User: The target is dihydrofolate reductase.

Target sequence: MELVLIAAMDRNNAIGRDNDLPWRLPDDLKRFKALTLGKPVLMGRKTAQSLGRALPGRLNLVLTRSGQVPFEAMQPVASLEDAQRLASEAGAGELCVIGGGEIYALCLPLATRMHLTHVDTVVEAADAFFPRFDASQWRVTACEAHAADERHRFAFEFVDYQHA

Starting binder: MRRRFRRDMSDDEREREIRRLIRKVRRRLKRHGVPADLIDAAVDALEQARTPDQFLNRLLRFLIVNSLDDAEDDVYEDLAREIEQ

The two are predicted to dock like this:
Amino acid sequence: MELVLIAAMDRNNAIGRDNDLPWRLPDDLKRFKALTLGKPVLMGRKTAQSLGRALPGRLNLVLTRSGQVPFEAMQPVASLEDAQRLASEAGAGELCVIGGGEIYALCLPLATRMHLTHVDTVVEAADAFFPRFDASQWRVTACEAHAADERHRFAFEFVDYQHA
Amino acid sequence: MRRRFRRDMSDDEREREIRRLIRKVRRRLKRHGVPADLIDAAVDALEQARTPDQFLNRLLRFLIVNSLDDAEDDVYEDLAREIEQ
């Protein structure tokens, strides 16, 4: 079972402000859908709440101690090990970790791949962050730069990492 | 020329504009044949927005992750142009 982190962050690893994304990047959202569709996804309760419903076409796993989830088609898990077991039982080869900051921090030590979007900005008063990681322990396997344009206020870069 | 959100807008003015924008989104999603329960989920997410950027972020995310890309121009792009004027 491969554990894969999927996140978008600014130059200081900020991933959110006021429980929301601090930018609007349509191509990043389309990439997120393409990377996760047909796969199990793991998230914390705050991220689950922010979605407004279970993501269609994906097994939605929510890491929670209470056993409660915000939406009916989501499935609670008590541990990362339980999430990996359920993903494997569903026939998946990878589990996509989609946030938030605490869930990324829990999963990073066990992750084998990351799909990160590096957004060329600095968010004022950010309150959620992707964990710092030692880039020397990761090999870049793909990199795709995107300039700002009519629909994207900031430049950004898709960078794929594999644990060395 | 219309300014839908200003930084100095009162709480009452902001709430009225959010409700107006939500009515537009509901109508346009219905026109695209979106099921009522999915429209209600979108409205719930949009009602929590406190700023124009949050509103647009939530709307775009909802359309893309729920595979409503064919409604993007009618529902998102026109509204984004209106708000970002």
């Amino acid at each position: 079972m491969e554990l894969v982190l999927i996140a978008a962050m600014d130059r200081n690893n900020a991933i959110g402000r006021d429980n929301d994304l601090p930018w609007r990047l349509p191509d990043d959202l389309k990439r997120f859908k393409a990377l996760t569709l047909g796969k199990p996804v793991l998230m914390g309760r705050k991220t689950a709440q922010s979605l407004g419903r279970a993501l269609p076409g994906r097994l939605n796993l929510v890491l929670t101690r209470s056993g409660q989830v915000p939406f009916e088609a989501m499935q609670p898990v008590a541990s990362l090990e339980d999430a990996q077991r359920l993903a494997s039982e569903a026939g998946a080869g990878e589990l996509c970790v989609i946030g938030g900051g605490e869930i990324y921090a829990l999963c990073l030590p066990l992750a084998t791949r990351m799909h990160l979007t590096h957004v060329d900005t600095v968010v004022e008063a950010a309150d959620a962050f992707f964990p710092r990681f030692d880039a020397s322990q990761w090999r870049v396997t793909a990199c795709e730069a995107h300039a700002a344009d009519e629909r994207h206020r900031f430049a950004f870069e898709f960078v794929d990492y594999q644990h060395a | 020329m219309r300014r839908r959100f200003r930084r100095d807008m009162s709480d009452d003015e902001r709430e009225r504009e959010i409700r107006r924008l939500i009515r537009k989104v509901r109508r346009r999603l219905k026109r695209h044949g979106v099921p009522a329960d999915l429209i209600d989920a979108a409205v719930d997410a949009l009602e929590q927005a406190r700023t124009p950027d949050q509103f647009l972020n939530r709307l775009l995310r909802f359309l893309i992750v729920n595979s409503l890309d064919d409604a993007e121009d009618d529902v998102y792009e026109d509204l984004a142009r209106e708000i970002e004027q």

Advisor: All structures and binding outcomes here are computational estimates, and none has been measured.

User: What does L56N do to the binder?

Advisor: It is computed to be unfavorable, so L56 stays. In helix 3, the leucine rests against target R24, whose long side chain probably suits a nonpolar neighbor. With asparagine, no reliable bound arrangement emerges, so its contacts are unknown.

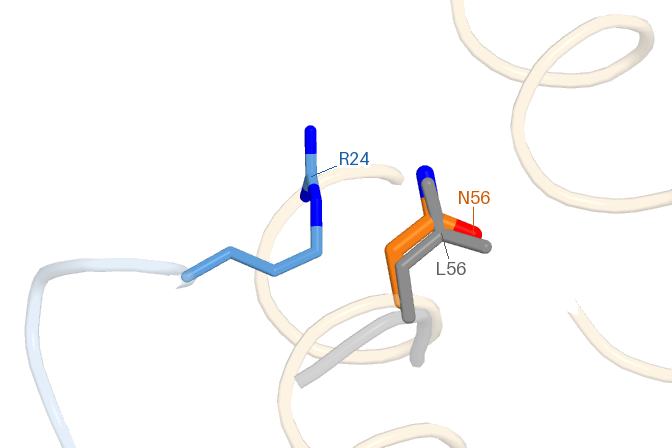
L56N beside target R24, with the old side chain gray, the new one orange and the target blue. Dashes in these pictures mark polar contacts in a single prediction; the text goes by what most predictions agree on, which may be fewer bonds.

User: And Q48G, in helix 2?

Advisor: The prediction is essentially unchanged, and Q48 stays. Neither residue holds a steady contact with the target. Elsewhere, some contacts appear and binder E72 loses its salt bridge to target K30, with no clear net effect.

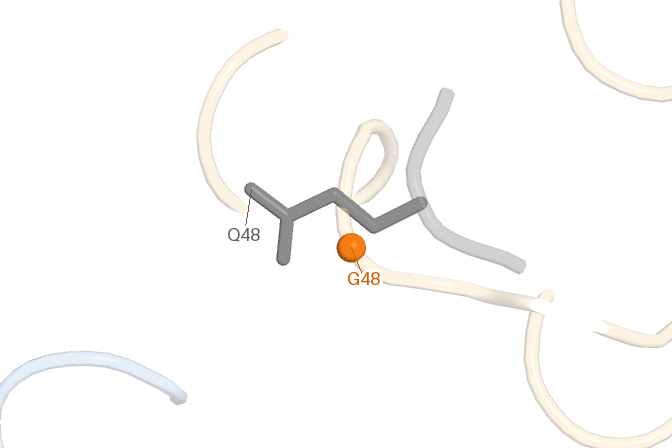
Q48G, with no target residue close enough to draw.

User: What about R61M, in helix 3?

Advisor: That is a predicted gain, and this variant becomes the parent. The arginine pairs with target D20, hydrogen-bonds to the S50 backbone and lies against L29. Methionine keeps only the L29 contact, which suggests that a nonpolar side chain beside this leucine is worth more than those polar links.

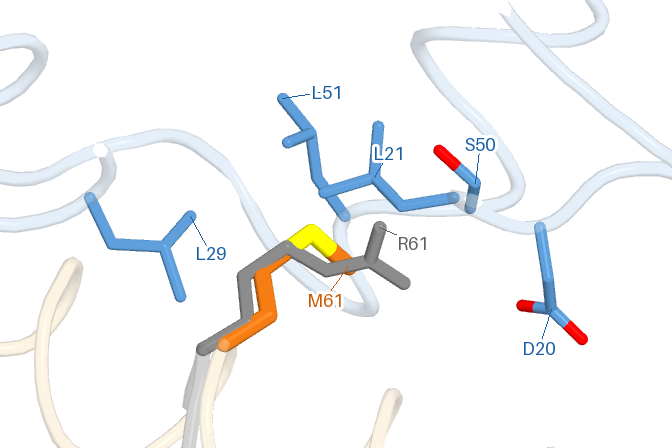
R61M among target D20, L21, L29, S50 and L51.

User: How does Q54R fare in the same helix?

Advisor: It scores below the parent in the prediction and is dropped. Glutamine hydrogen-bonds to target D20, while arginine forms a salt bridge there and bonds to the D18 backbone. However, binder F62 stops packing against target R53, as does binder E77 against target R151, and those losses may outweigh the charge pairing.

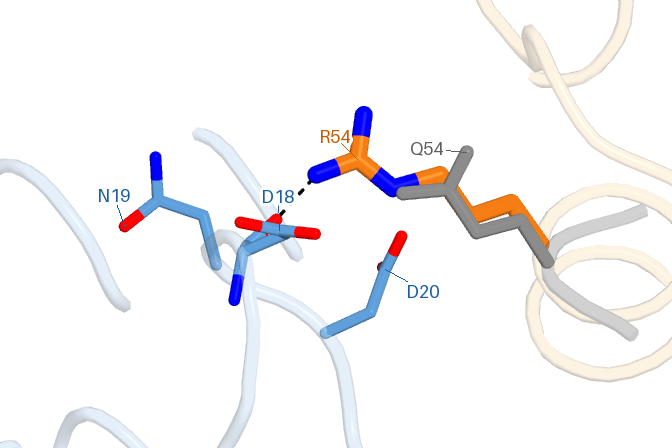
Q54R near target D18, N19 and D20.

User: Does the charge reversal R7E matter?

Advisor: It makes no clear computed difference, so R7 remains. This binder loop position has no lasting target contact with either charge.

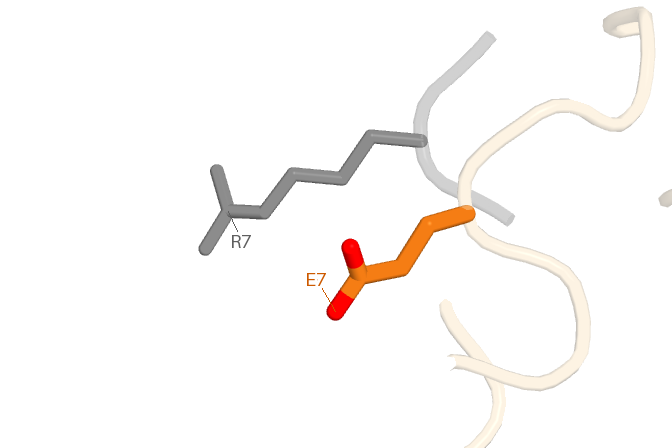
R7E, with the old binder laid onto the new pose and no target residue in range.

User: What happens with L38V, in helix 2?

Advisor: It comes out ahead in the prediction and is carried forward. Leucine packs against target R53, whereas valine only grazes it, and binder A41 now meets that arginine. The shorter side chain may let the helix settle differently against R53.

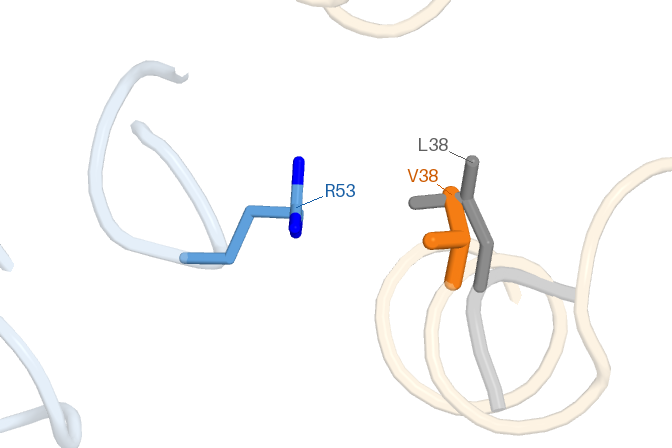
L38V beside target R53.

User: And L60Y, in helix 3?

Advisor: This is a large predicted loss, so L60 stays. Leucine fits against target R24, P26 and L29, but tyrosine keeps only the last two. Neighboring binder residues suffer too: N57 loses its hydrogen bond to target R24, R58 its packing on D20, and I64 its packing on P26. The ring is probably too bulky here.

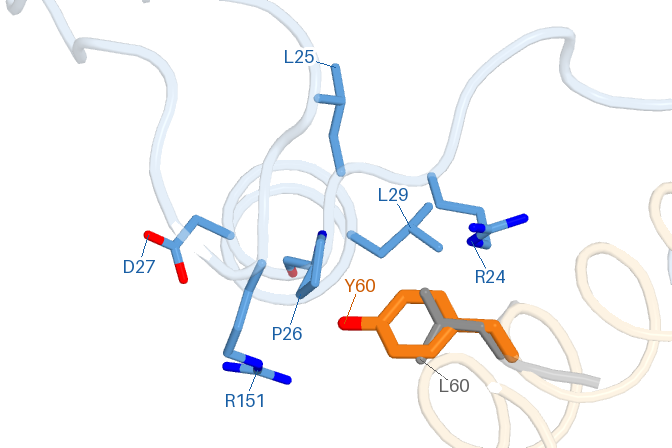
L60Y among target R24, L25, P26, D27, L29 and R151.

User: What about V38Y together with R58N?

Advisor: The pair falls far behind in the prediction and is discarded. Tyrosine packs against target R53 more fully than valine, but asparagine gives up binder R58's salt bridge and packing with target D20. Binder Q54, M61 and F62 also lose contacts with target D20, L29 and R53, respectively. Either lost charge or added bulk could be responsible, since neither replacement is tested alone.

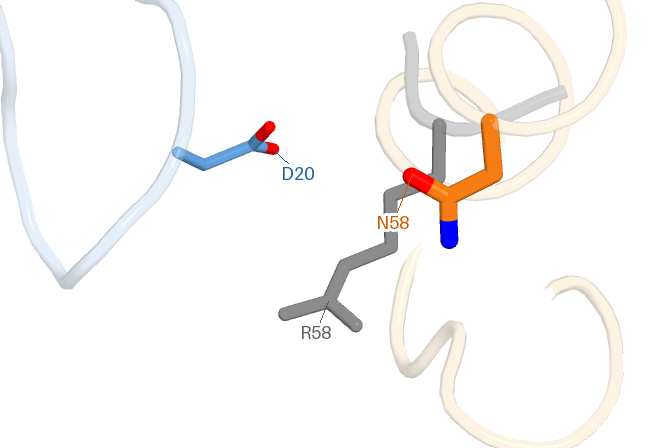
R58N near target D20.

User: How does E77F, in helix 4, compare?

Advisor: It is computed to be level with the parent, which keeps E77. Glutamate both packs and forms a salt bridge with target R151. Phenylalanine retains the packing, and binder D73 picks up a salt bridge to R151, perhaps compensating.

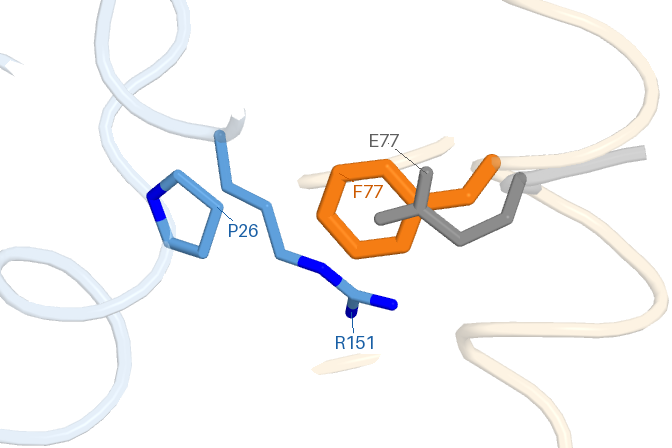
E77F near target P26 and R151.

User: And V65L, in helix 3?

Advisor: The predicted result is a tie, and V65 stays. Both residues nestle against target F32 and L55 and make a backbone hydrogen bond to target R58. This hydrophobic patch seems to accept either size.

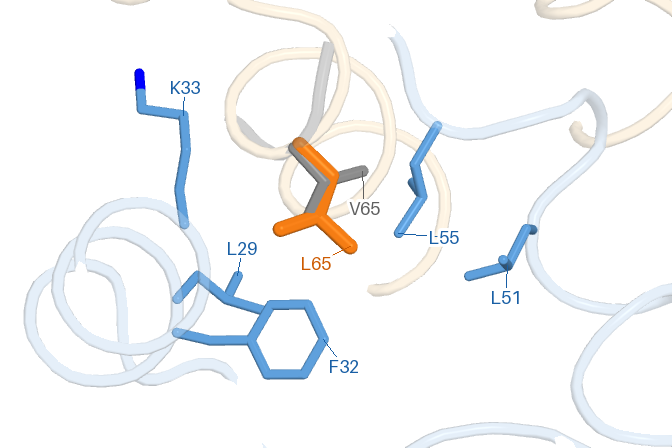
V65L among target L29, F32, K33, L51 and L55.

User: What does A45L do in combination with Q54R?

Advisor: Together they are computed to be favorable, giving a new parent. In helix 2, leucine reaches target G52, where alanine has no steady contact. R54 again replaces a hydrogen bond to target D20 with a salt bridge and a bond to the D18 backbone. Binder V38 also packs against target R53, and M61 against target L51.

Q54R alone is unfavorable on an earlier parent, so the added packing may be what helps. But that parent still has L38, and A45L is never tested alone, so the credit stays with the pair.

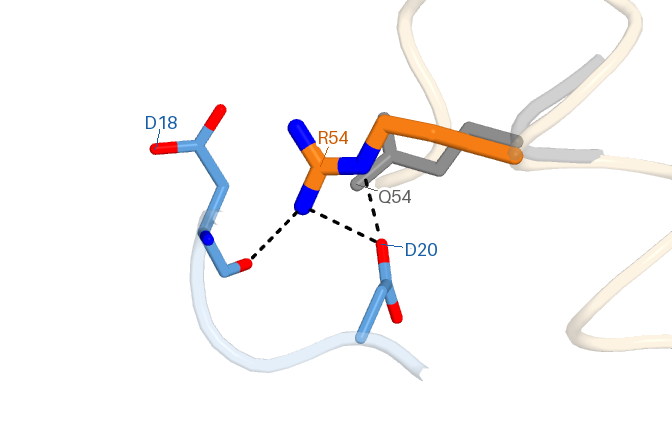
Q54R beside target D18 and D20.

User: What about A80V, in helix 4?

Advisor: The prediction barely moves, so A80 remains. Neither alanine nor the larger valine engages the target consistently.

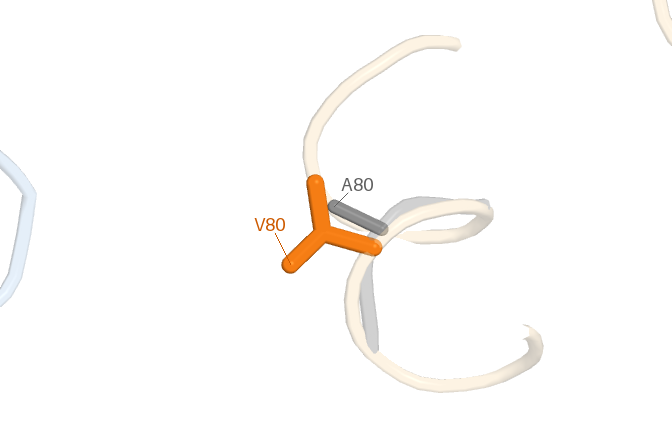
A80V, with no target residue near enough to show.

User: And S67G, in the loop after helix 3?

Advisor: It is predicted to be neutral and is not kept. Serine and glycine each just brush target K33, so the hydroxyl appears to add little.

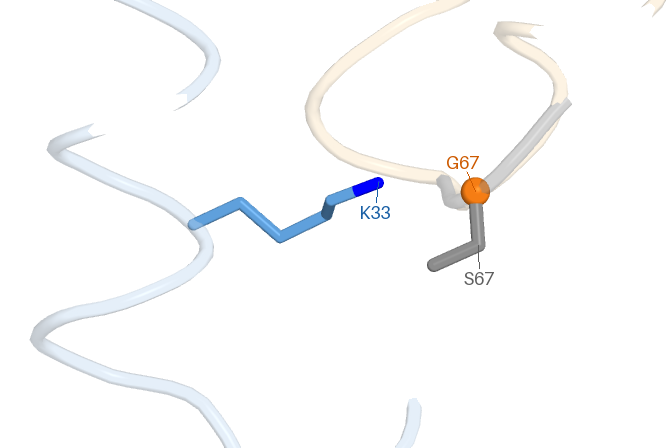
S67G near target K33.

User: Does K24E, in helix 1, change anything?

Advisor: It scores about even with the parent in the prediction, and binder K24 stays. Neither lysine nor glutamate finds a steady partner on the target.

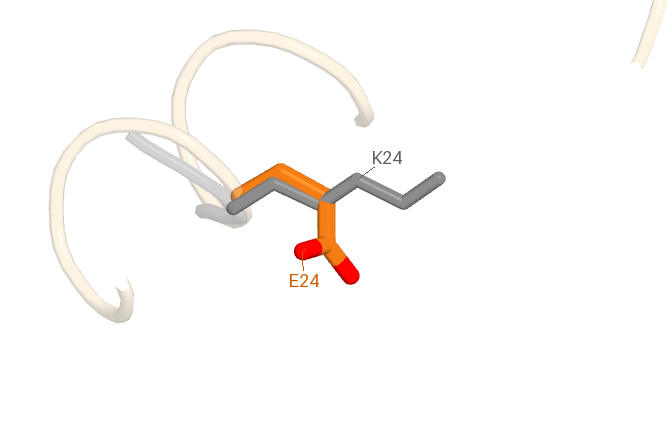
K24E, with no target residue within drawing range.

User: How about D53Q with V65L, both in helix 3?

Advisor: There is no clear predicted gain or loss, and neither is adopted. Binder D53 has a salt bridge and a backbone hydrogen bond with target R24, while glutamine makes just a hydrogen bond to it. L65 repeats valine's contacts. Since V65L is also neutral alone on an earlier parent, the charge at binder position 53 may be dispensable.

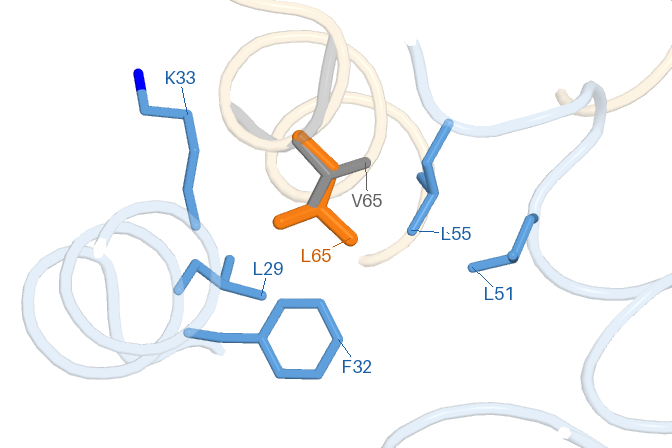
V65L surrounded by target L29, F32, K33, L51 and L55.

User: Which design is best overall?

Advisor: The one carrying L38V, A45L, Q54R and R61M. It comes out far ahead of the start in the prediction, with a confidently modelled interface.

Final binder: MRRRFRRDMSDDEREREIRRLIRKVRRRLKRHGVPADVIDAAVDLLEQARTPDRFLNRLLMFLIVNSLDDAEDDVYEDLAREIEQ

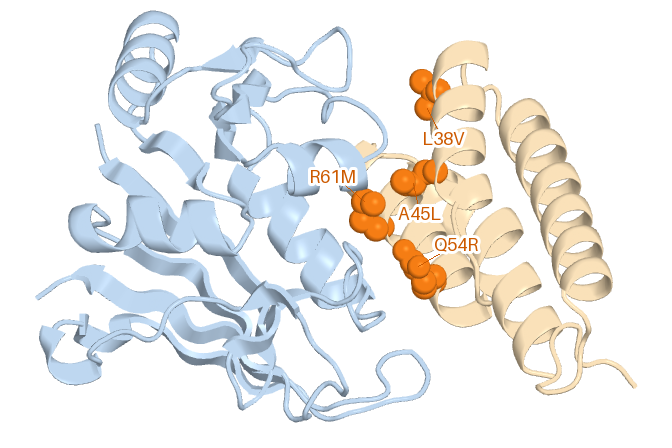
The final complex, with the target pale blue, the binder pale orange and the changed side chains as orange spheres.

User: What does this target want from a binder?

Advisor: The predictions favor a nonpolar face on helix 3. Binder L56, L60, M61, I64 and V65 cover the target's R24 side chain, P26, L29, F32, L51 and L55. Leucine is preferred at 56 and 60, methionine over arginine at 61, and either valine or leucine at 65. In helix 2, valine is favored over leucine at 38, joining A41 against target R53, while L45, introduced alongside R54, meets target G52.

Polar partners surround this face. Binder R54 and R58 pair with target D20. Binder D53, N57, Y76 and E84 engage target R24, and binder D69, E72 and E77 meet target K33, K30 and R151. Many of these are untested, and not every charge seems necessary, as positions 53 and 77 suggest.

The predictions argue against asparagine at 56, tyrosine at 60, and V38Y combined with R58N. They also caution against adding a salt bridge, as with Q54R alone, when packing elsewhere is lost.